Side-chain swaps in a minibinder against a DUF7793 protein

The target was a DUF7793 domain-containing protein from Flavobacteriaceae.

Target sequence: MKEYILSFGTITVLKDDLAEVIINEGVVINEIMVDLYHDFLLSYLKAPFSLIINKKNSYSYTFEAQKIIANLKEIHAMAVIVGTDAAVMSTKTLIQINESNNWNIKLFRTKPEALEWIESLHEYSLQEQH

Starting binder: NKEAEEIADLFVKTVDDKIKEYGITDEEVLKLIKKLTDALKKFADKGLSAEDIEYLANEFEEIIISAMEKASQ

In silico complex, binder last:
Amino acid sequence: MKEYILSFGTITVLKDDLAEVIINEGVVINEIMVDLYHDFLLSYLKAPFSLIINKKNSYSYTFEAQKIIANLKEIHAMAVIVGTDAAVMSTKTLIQINESNNWNIKLFRTKPEALEWIESLHEYSLQEQH
Amino acid sequence: NKEAEEIADLFVKTVDDKIKEYGITDEEVLKLIKKLTDALKKFADKGLSAEDIEYLANEFEEIIISAMEKASQ
């Protein structure tokens, strides 16, 4: 429950292995921002960790940023909260373009649903490791 | 919707013109551009509003232009 404000968004650490990410309105995420973002995640979260990507605001990516933003092996799962049909379509298109990366990623309309899915994965993952 | 389809058609034409102008031959970039332009046309055909299509076009444009700039360096 600690909030970290970056120049391009806010990362809220919910648990040692769970954070919520909100990108600022109008941002175009570039490679430098991705590097900073990954460095923050690795510094403040215990790997492996999961992310709530809350698409509350409208933002976009450069070509390289969209390819690499979720390419951090320490990420266990990403739950994307999409509140509009446009955000759903955008997110699905980017997932399809990057399908070879086999992201563990799912879309939800609400944060409670996203959190429920993330919690079910922790229980499943622990069982698989034992 | 006619307005949404016109926005998508203009986007595709603009992107095609830029491919020729920049001389883009990188196959990865051309594949990405085709996937994004095809997706936008499909969404317009499925009846997304003109406002939604414009939002998607602007988002996809950022990805495409940066890809072309990188490929032309």
């Amino acid at each position: 429950m600690k909030e970290y404000i970056l120049s391009f968004g806010t990362i809220t650490v919910l648990k040692d292995d769970l954070a919520e990410v909100i990108i600022n309105e109008g941002v175009v995420i570039n490679e430098i921002m991705v590097d900073l973002y990954h460095d923050f995640l690795l510094s403040y979260l215990k790997a492996p960790f999961s992310l709530i990507i809350n698409k509350k605001n409208s933002y976009s990516y450069t070509f390289e940023a969209q390819k690499i933003i979720a390419n951090l092996k320490e990420i266990h799962a990403m739950a994307v909260i999409v509140g509009t049909d446009a955000a759903v379509m955008s997110t699905k298109t980017l997932i399809q373009i990057n399908e070879s990366n086999n992201w563990n990623i799912k879309l939800f309309r609400t944060k409670p649903e996203a959190l429920e899915w993330i919690e079910s994965l922790h229980e499943y993952s622990l069982q698989e490791q034992h | 919707n006619k307005e949404a389809e016109e926005i998508a058609d203009l986007f595709v034409k603009t992107v095609d013109d830029k491919i020729k102008e920049y001389g883009i031959t990188d196959e990865e970039v051309l594949k990405l551009i085709k996937k994004l332009t095809d997706a936008l046309k499909k969404f317009a055909d499925k009846g997304l509003s003109a406002e939604d299509i414009e939002y998607l076009a602007n988002e996809f444009e950022e990805i495409i232009i940066s890809a072309m700039e990188k490929a032309s360096q």

Nothing here was measured; every structure and every effect on binding was predicted.

Design 1. With L36W, the binder was predicted to bind the target far worse. In the binder's second helix, Leu36 had touched only target Ile97, whereas tryptophan also reached Gln66, Thr93 and Leu94. However, binder Glu28 lost its salt bridge to target Lys67, and binder Leu32 left target Ile97. The large ring probably made room at its neighbours' expense.

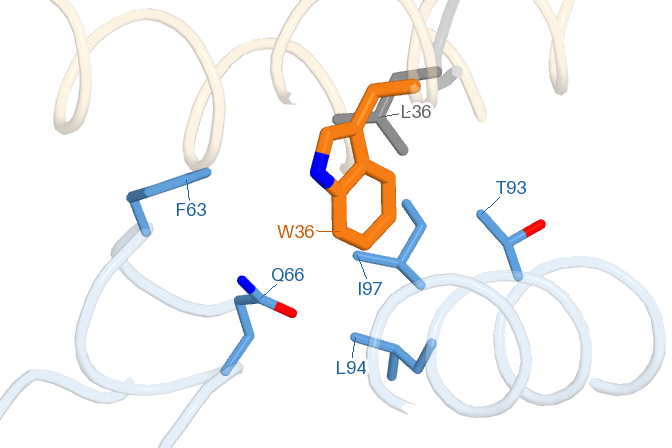
L36W beside target Gln66, Thr93, Leu94 and Ile97, with the old side chain gray, the new one orange and target residues blue. Throughout, dashed lines are the polar contacts of just the one model drawn; the text follows the consensus of the predictions, so the two can differ.

Design 2. The prediction for S66F with A67Y was that binding fell sharply. In the binder's third helix, Ser66 had rested on target Thr62 and hydrogen-bonded to the backbone of target Phe63, which binder Ala67 also touched. The variant could not be placed reliably on the target. Two aromatic rings may have been too bulky for so close an approach.

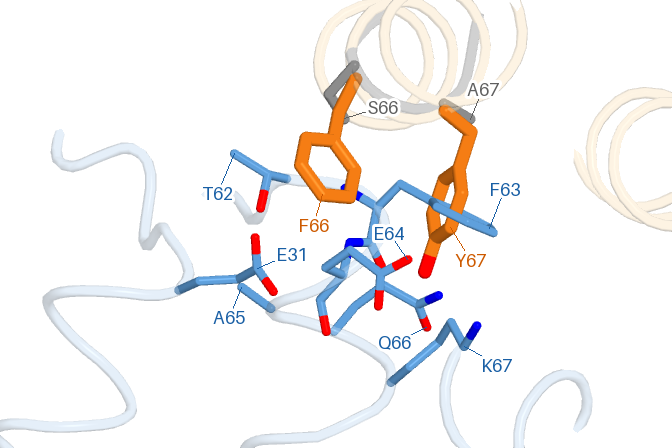
S66F and A67Y laid onto the earlier design's pose, near target Thr62, Phe63 and Glu64.

Design 3. When introduced together, L32V and E59Q improved predicted binding, and this design became the incumbent. In the second helix, the smaller valine kept leucine's contacts with target Phe63 and Ile97. In the third, glutamine traded glutamate's hydrogen bond to target Ser90 for bonds to target Ser58 and the Tyr59 backbone. Binder Val29 also reached target Phe63, and binder Leu56 met target Met89. An amide can donate as well as accept hydrogen bonds, which may have suited the target's loop, but neither swap was tested alone.

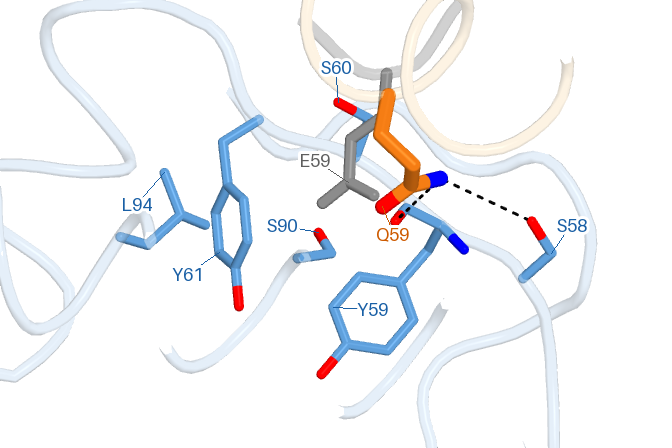
E59Q with target Ser58, Tyr59, Ser60 and Ser90.

Design 4. With S66T, the binder was expected to bind about as well as the incumbent, which stayed. Like serine, threonine lay against target Thr62 and bonded to the Phe63 backbone, although binder Gln59 lost its backbone bond to target Ser60. The hydroxyl was preserved, and the extra methyl group apparently added little.

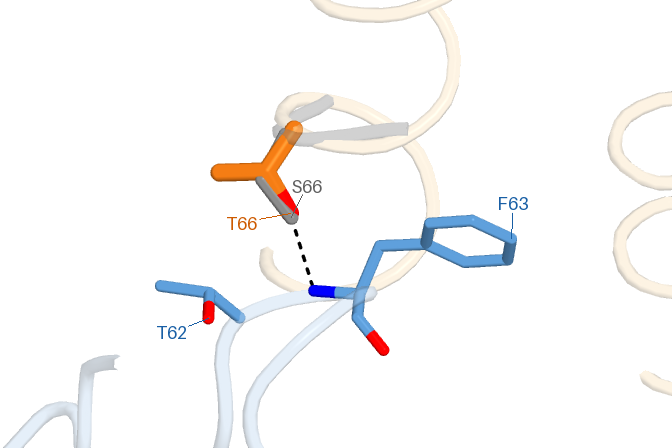
S66T with target Thr62 and Phe63.

Design 5. For E62V, predicted binding was essentially flat, and the swap was set aside. Valine covered target Val28 and Ser60 from the third helix as glutamate had, suggesting that the charge was dispensable. Binder Gln59 and Ile63 lost backbone bonds to the target, perhaps offset by new contacts from binder Tyr55 and Phe60.

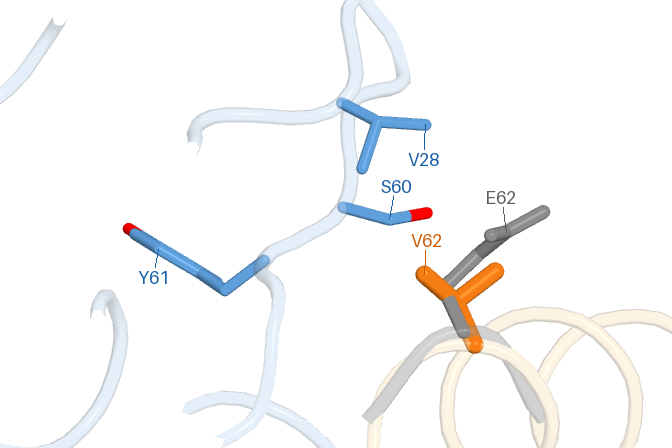
E62V with target Val28, Ser60 and Tyr61.

Design 6. Introduced into the incumbent, L36M had little effect on modelled binding and was not kept. Methionine touched target Ile97 as leucine had, while binder Ile63 exchanged its backbone hydrogen bond with target Tyr61 for a packing contact. A flexible hydrophobic chain seemed to fit where tryptophan had not.

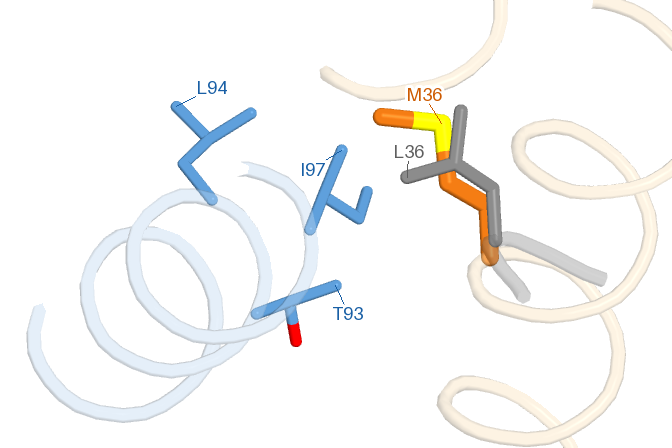
L36M with target Thr93, Leu94 and Ile97.

Design 7. Given Q59R and F60D, the binder was predicted to bind far worse, and no dependable complex emerged. Binder Gln59 had hydrogen-bonded along the target's Ser58 to Ser60 loop, and binder Phe60 had leaned on target Thr93. A long cation may have disturbed the polar site, or a carboxylate may have been costly to bury; the two effects could not be separated.

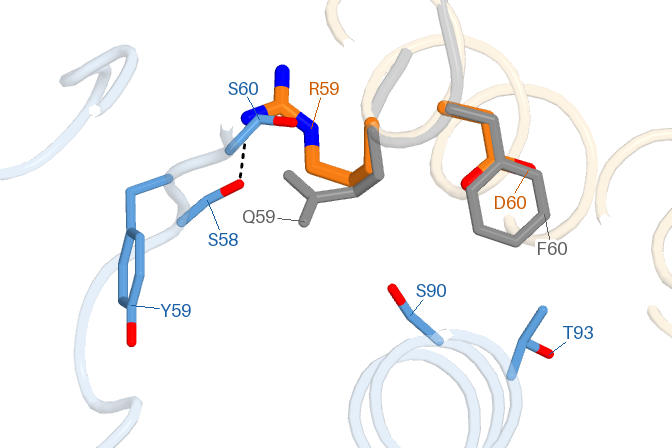
Q59R and F60D with target Ser58, Tyr59, Ser60 and Thr93.

Design 8. The call for L36Y was a steep drop in computed binding. Tyrosine kept the contact with target Ile97, added Thr93 and hydrogen-bonded to Gln66. Yet binder Glu28 parted from target Phe63 and Lys67, and binder Val32 from target Ile97. As with tryptophan, a rigid ring appeared to pry the neighbouring turns of the second helix away.

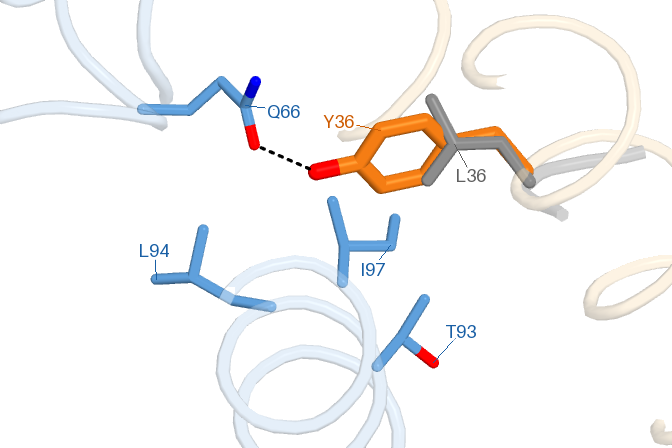
L36Y with target Gln66, Thr93 and Ile97.

Design 9. Made together, L56F and Q59E severely impaired predicted binding and left the binder's placement uncertain. In the third helix, Leu56 had nestled among target Ala86, Met89 and Ser90, where phenylalanine may have been too large. Glutamate removed the amide that had bonded to the target's loop, but the starting binder had docked with it, so suspicion fell more on the ring, without proof.

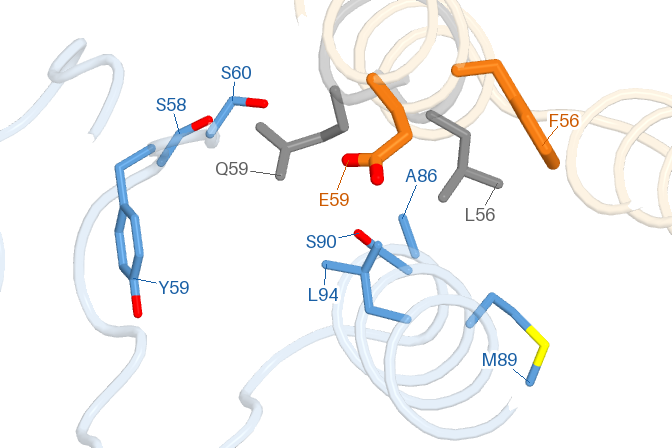
L56F and Q59E laid onto the earlier design's pose, near target Ser58, Tyr59, Ala86, Met89 and Ser90.

Design 10. With A67L, the binder was expected to bind worse. Leucine touched target Phe63 as alanine had, but binder Glu28 and Val29 lost their hold on that ring, and the salt bridge to target Lys67 disappeared. Alanine's small size probably allowed both binder helices to gather around the same phenylalanine.

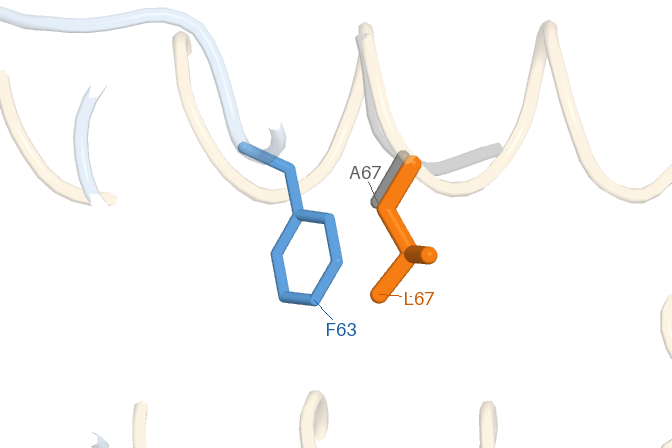
A67L with target Phe63.

Design 11. For D52Y with Q59N, predicted binding was far down. Early in the third helix, tyrosine added target Asp85 to aspartate's contact with Ala86. Asparagine, shorter than glutamine, still bonded to target Tyr59 and Ser60 but no longer to Ser58. The reduced reach may have mattered, though the contacts did not explain so large a loss.

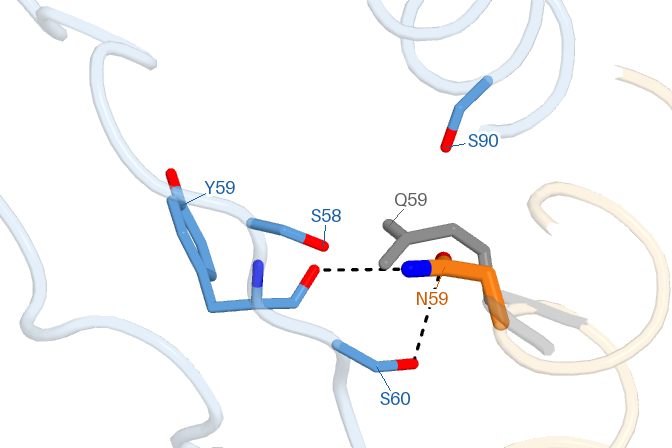
Q59N with target Ser58, Tyr59 and Ser60.

Design 12. Placed in the incumbent, V32M weakened modelled binding. Methionine met target Phe63 and Ile97 just as valine had, and no other contact changed to account for the result. A compact, branched side chain may simply have fitted better between these hydrophobic residues.

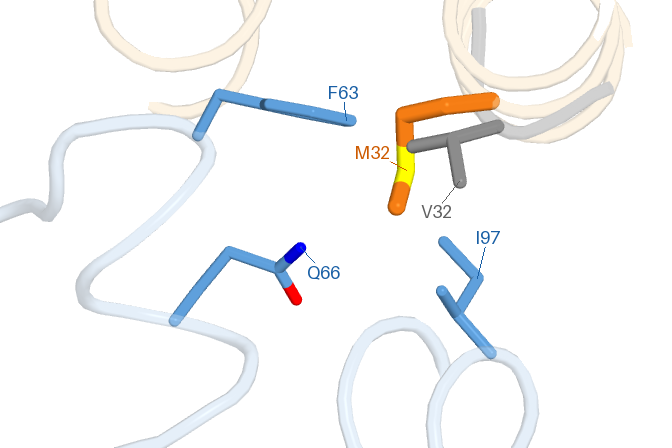
V32M with target Phe63 and Ile97.

Design 13. With K35H and S66H, the binder was predicted to bind far worse. In the second helix, His35 kept lysine's contact with target Ile97 and gained a hydrogen bond to target Gln96. Binder His66 stayed against target Thr62 but lost serine's bond to the Phe63 backbone, and binder Gln59 lost its backbone bond to target Ser60. The missing hydroxyl was a plausible cause, although neither swap was isolated.

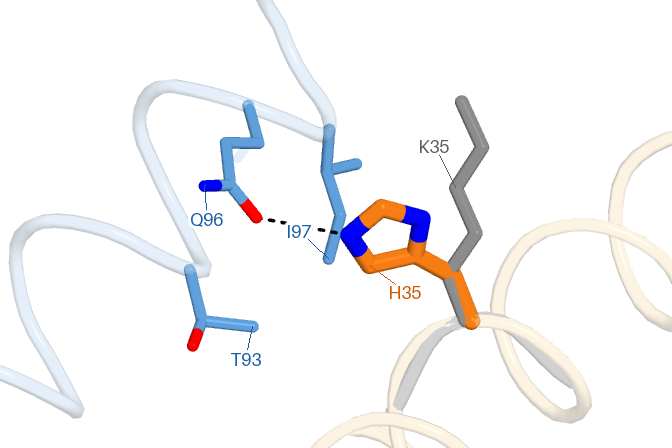
K35H with target Thr93, Gln96 and Ile97.

Design 14. The forecast for F43L with Q59T was weaker binding. Leucine preserved phenylalanine's contact from the second helix to target Met89. Threonine retained the backbone bond to target Ser60 but lacked glutamine's bonds to target Ser58 and Tyr59. Either the shorter polar chain or the smaller hydrophobic surface could have been responsible.

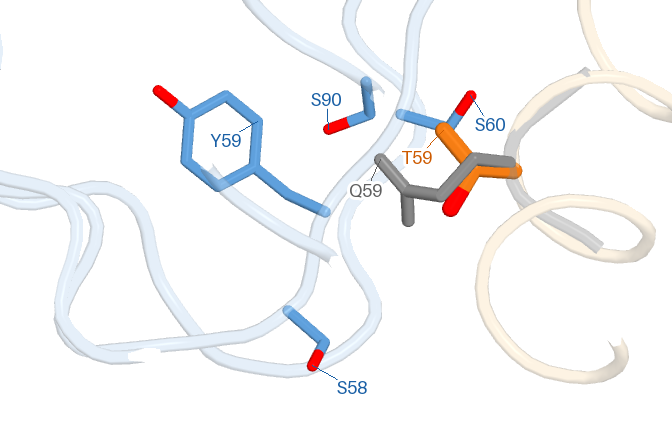
Q59T with target Ser58, Tyr59 and Ser60.

Design 15. When introduced alone, Y55E improved predicted binding and gave a new incumbent. In the third helix, tyrosine had rested on target Ala86; glutamate instead hydrogen-bonded to target Ser58. Binder Ala39 gained target Thr93, binder Gln59 went from bonding with target Tyr59 to lying against it, and binder Ile63 left target Gln66. A carboxylate is a good partner for a serine hydroxyl, which may have outweighed the new proximity of two like charges, binder Asp52 and target Asp85.

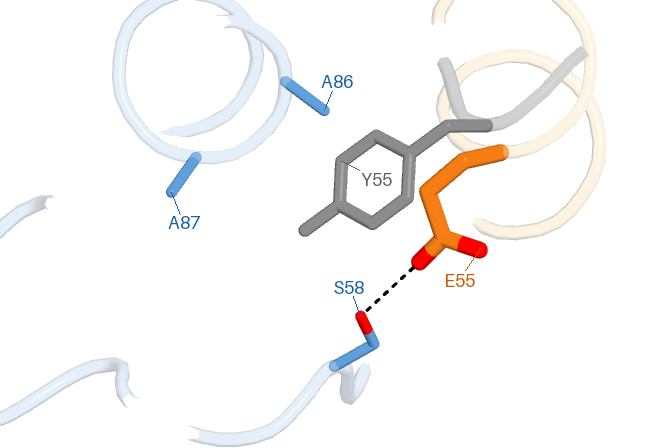
Y55E with target Ser58, Ala86 and Ala87.

Design 16. With S66T on the new incumbent, the binder was expected to bind about equally well, so serine stayed. Threonine again kept the contact with target Thr62 and the bond to the Phe63 backbone, suggesting that either small hydroxyl-bearing residue could serve.

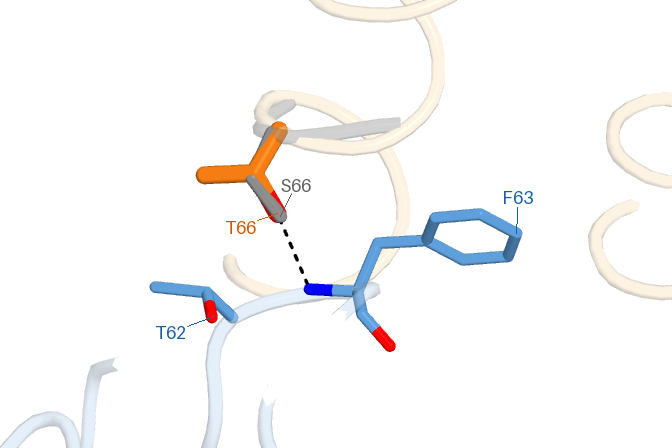
S66T beside target Thr62 and Phe63.

Design 17. The call for V32E with F43Y was a large fall in predicted binding, with no trustworthy arrangement of the two chains. Binder Val32 had sat against target Phe63 and Ile97, and binder Phe43 against target Met89. A charge in that hydrophobic patch seemed the likelier problem, though tyrosine's added hydroxyl could not be excluded.

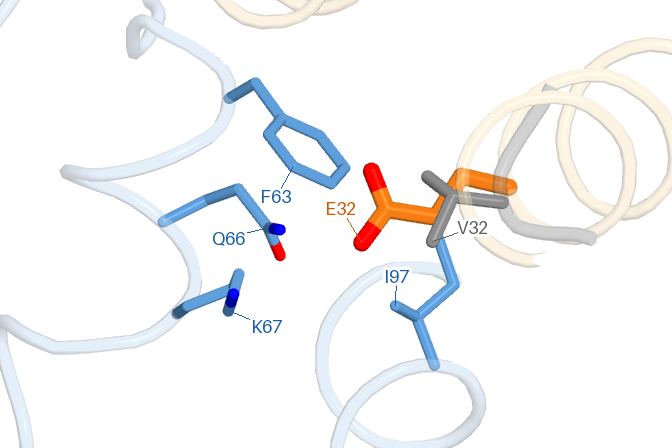
V32E laid onto the earlier design's pose, near target Phe63, Gln66, Lys67 and Ile97.

The best design overall was design 15, which carried L32V, Y55E and E59Q. It was predicted to bind far better than the starting binder, through a confidently modelled interface.

Final binder: NKEAEEIADLFVKTVDDKIKEYGITDEEVLKVIKKLTDALKKFADKGLSAEDIEELANQFEEIIISAMEKASQ

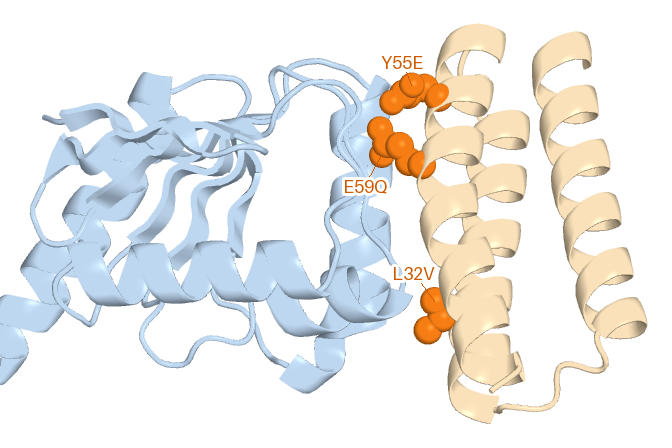
The final complex, with the target pale blue, the binder pale orange and the side chains changed by L32V, Y55E and E59Q as orange spheres.

The predictions favored modestly sized hydrophobic side chains around target Phe63 and Ile97: valine at binder position 32, leucine or methionine at 36, and alanine at 67, alongside binder Val29 and Ile63. Binder Phe43, Leu56 and Phe60 covered the target helix from Ala86 to Thr93, while binder Glu28 and Lys70 formed salt bridges with target Lys67 and Glu64, respectively.

Along target Ser58 to Phe63, they favored hydrogen-bonding partners: glutamate at binder position 55, glutamine at 59, and serine or threonine at 66, while position 62 tolerated losing its charge. They disfavored aromatic rings at 36 and longer chains at 32 and 67. On the weaker evidence of paired swaps, they also argued against acids at 32 and 60, rings at 56 and 66, and replacing Gln59.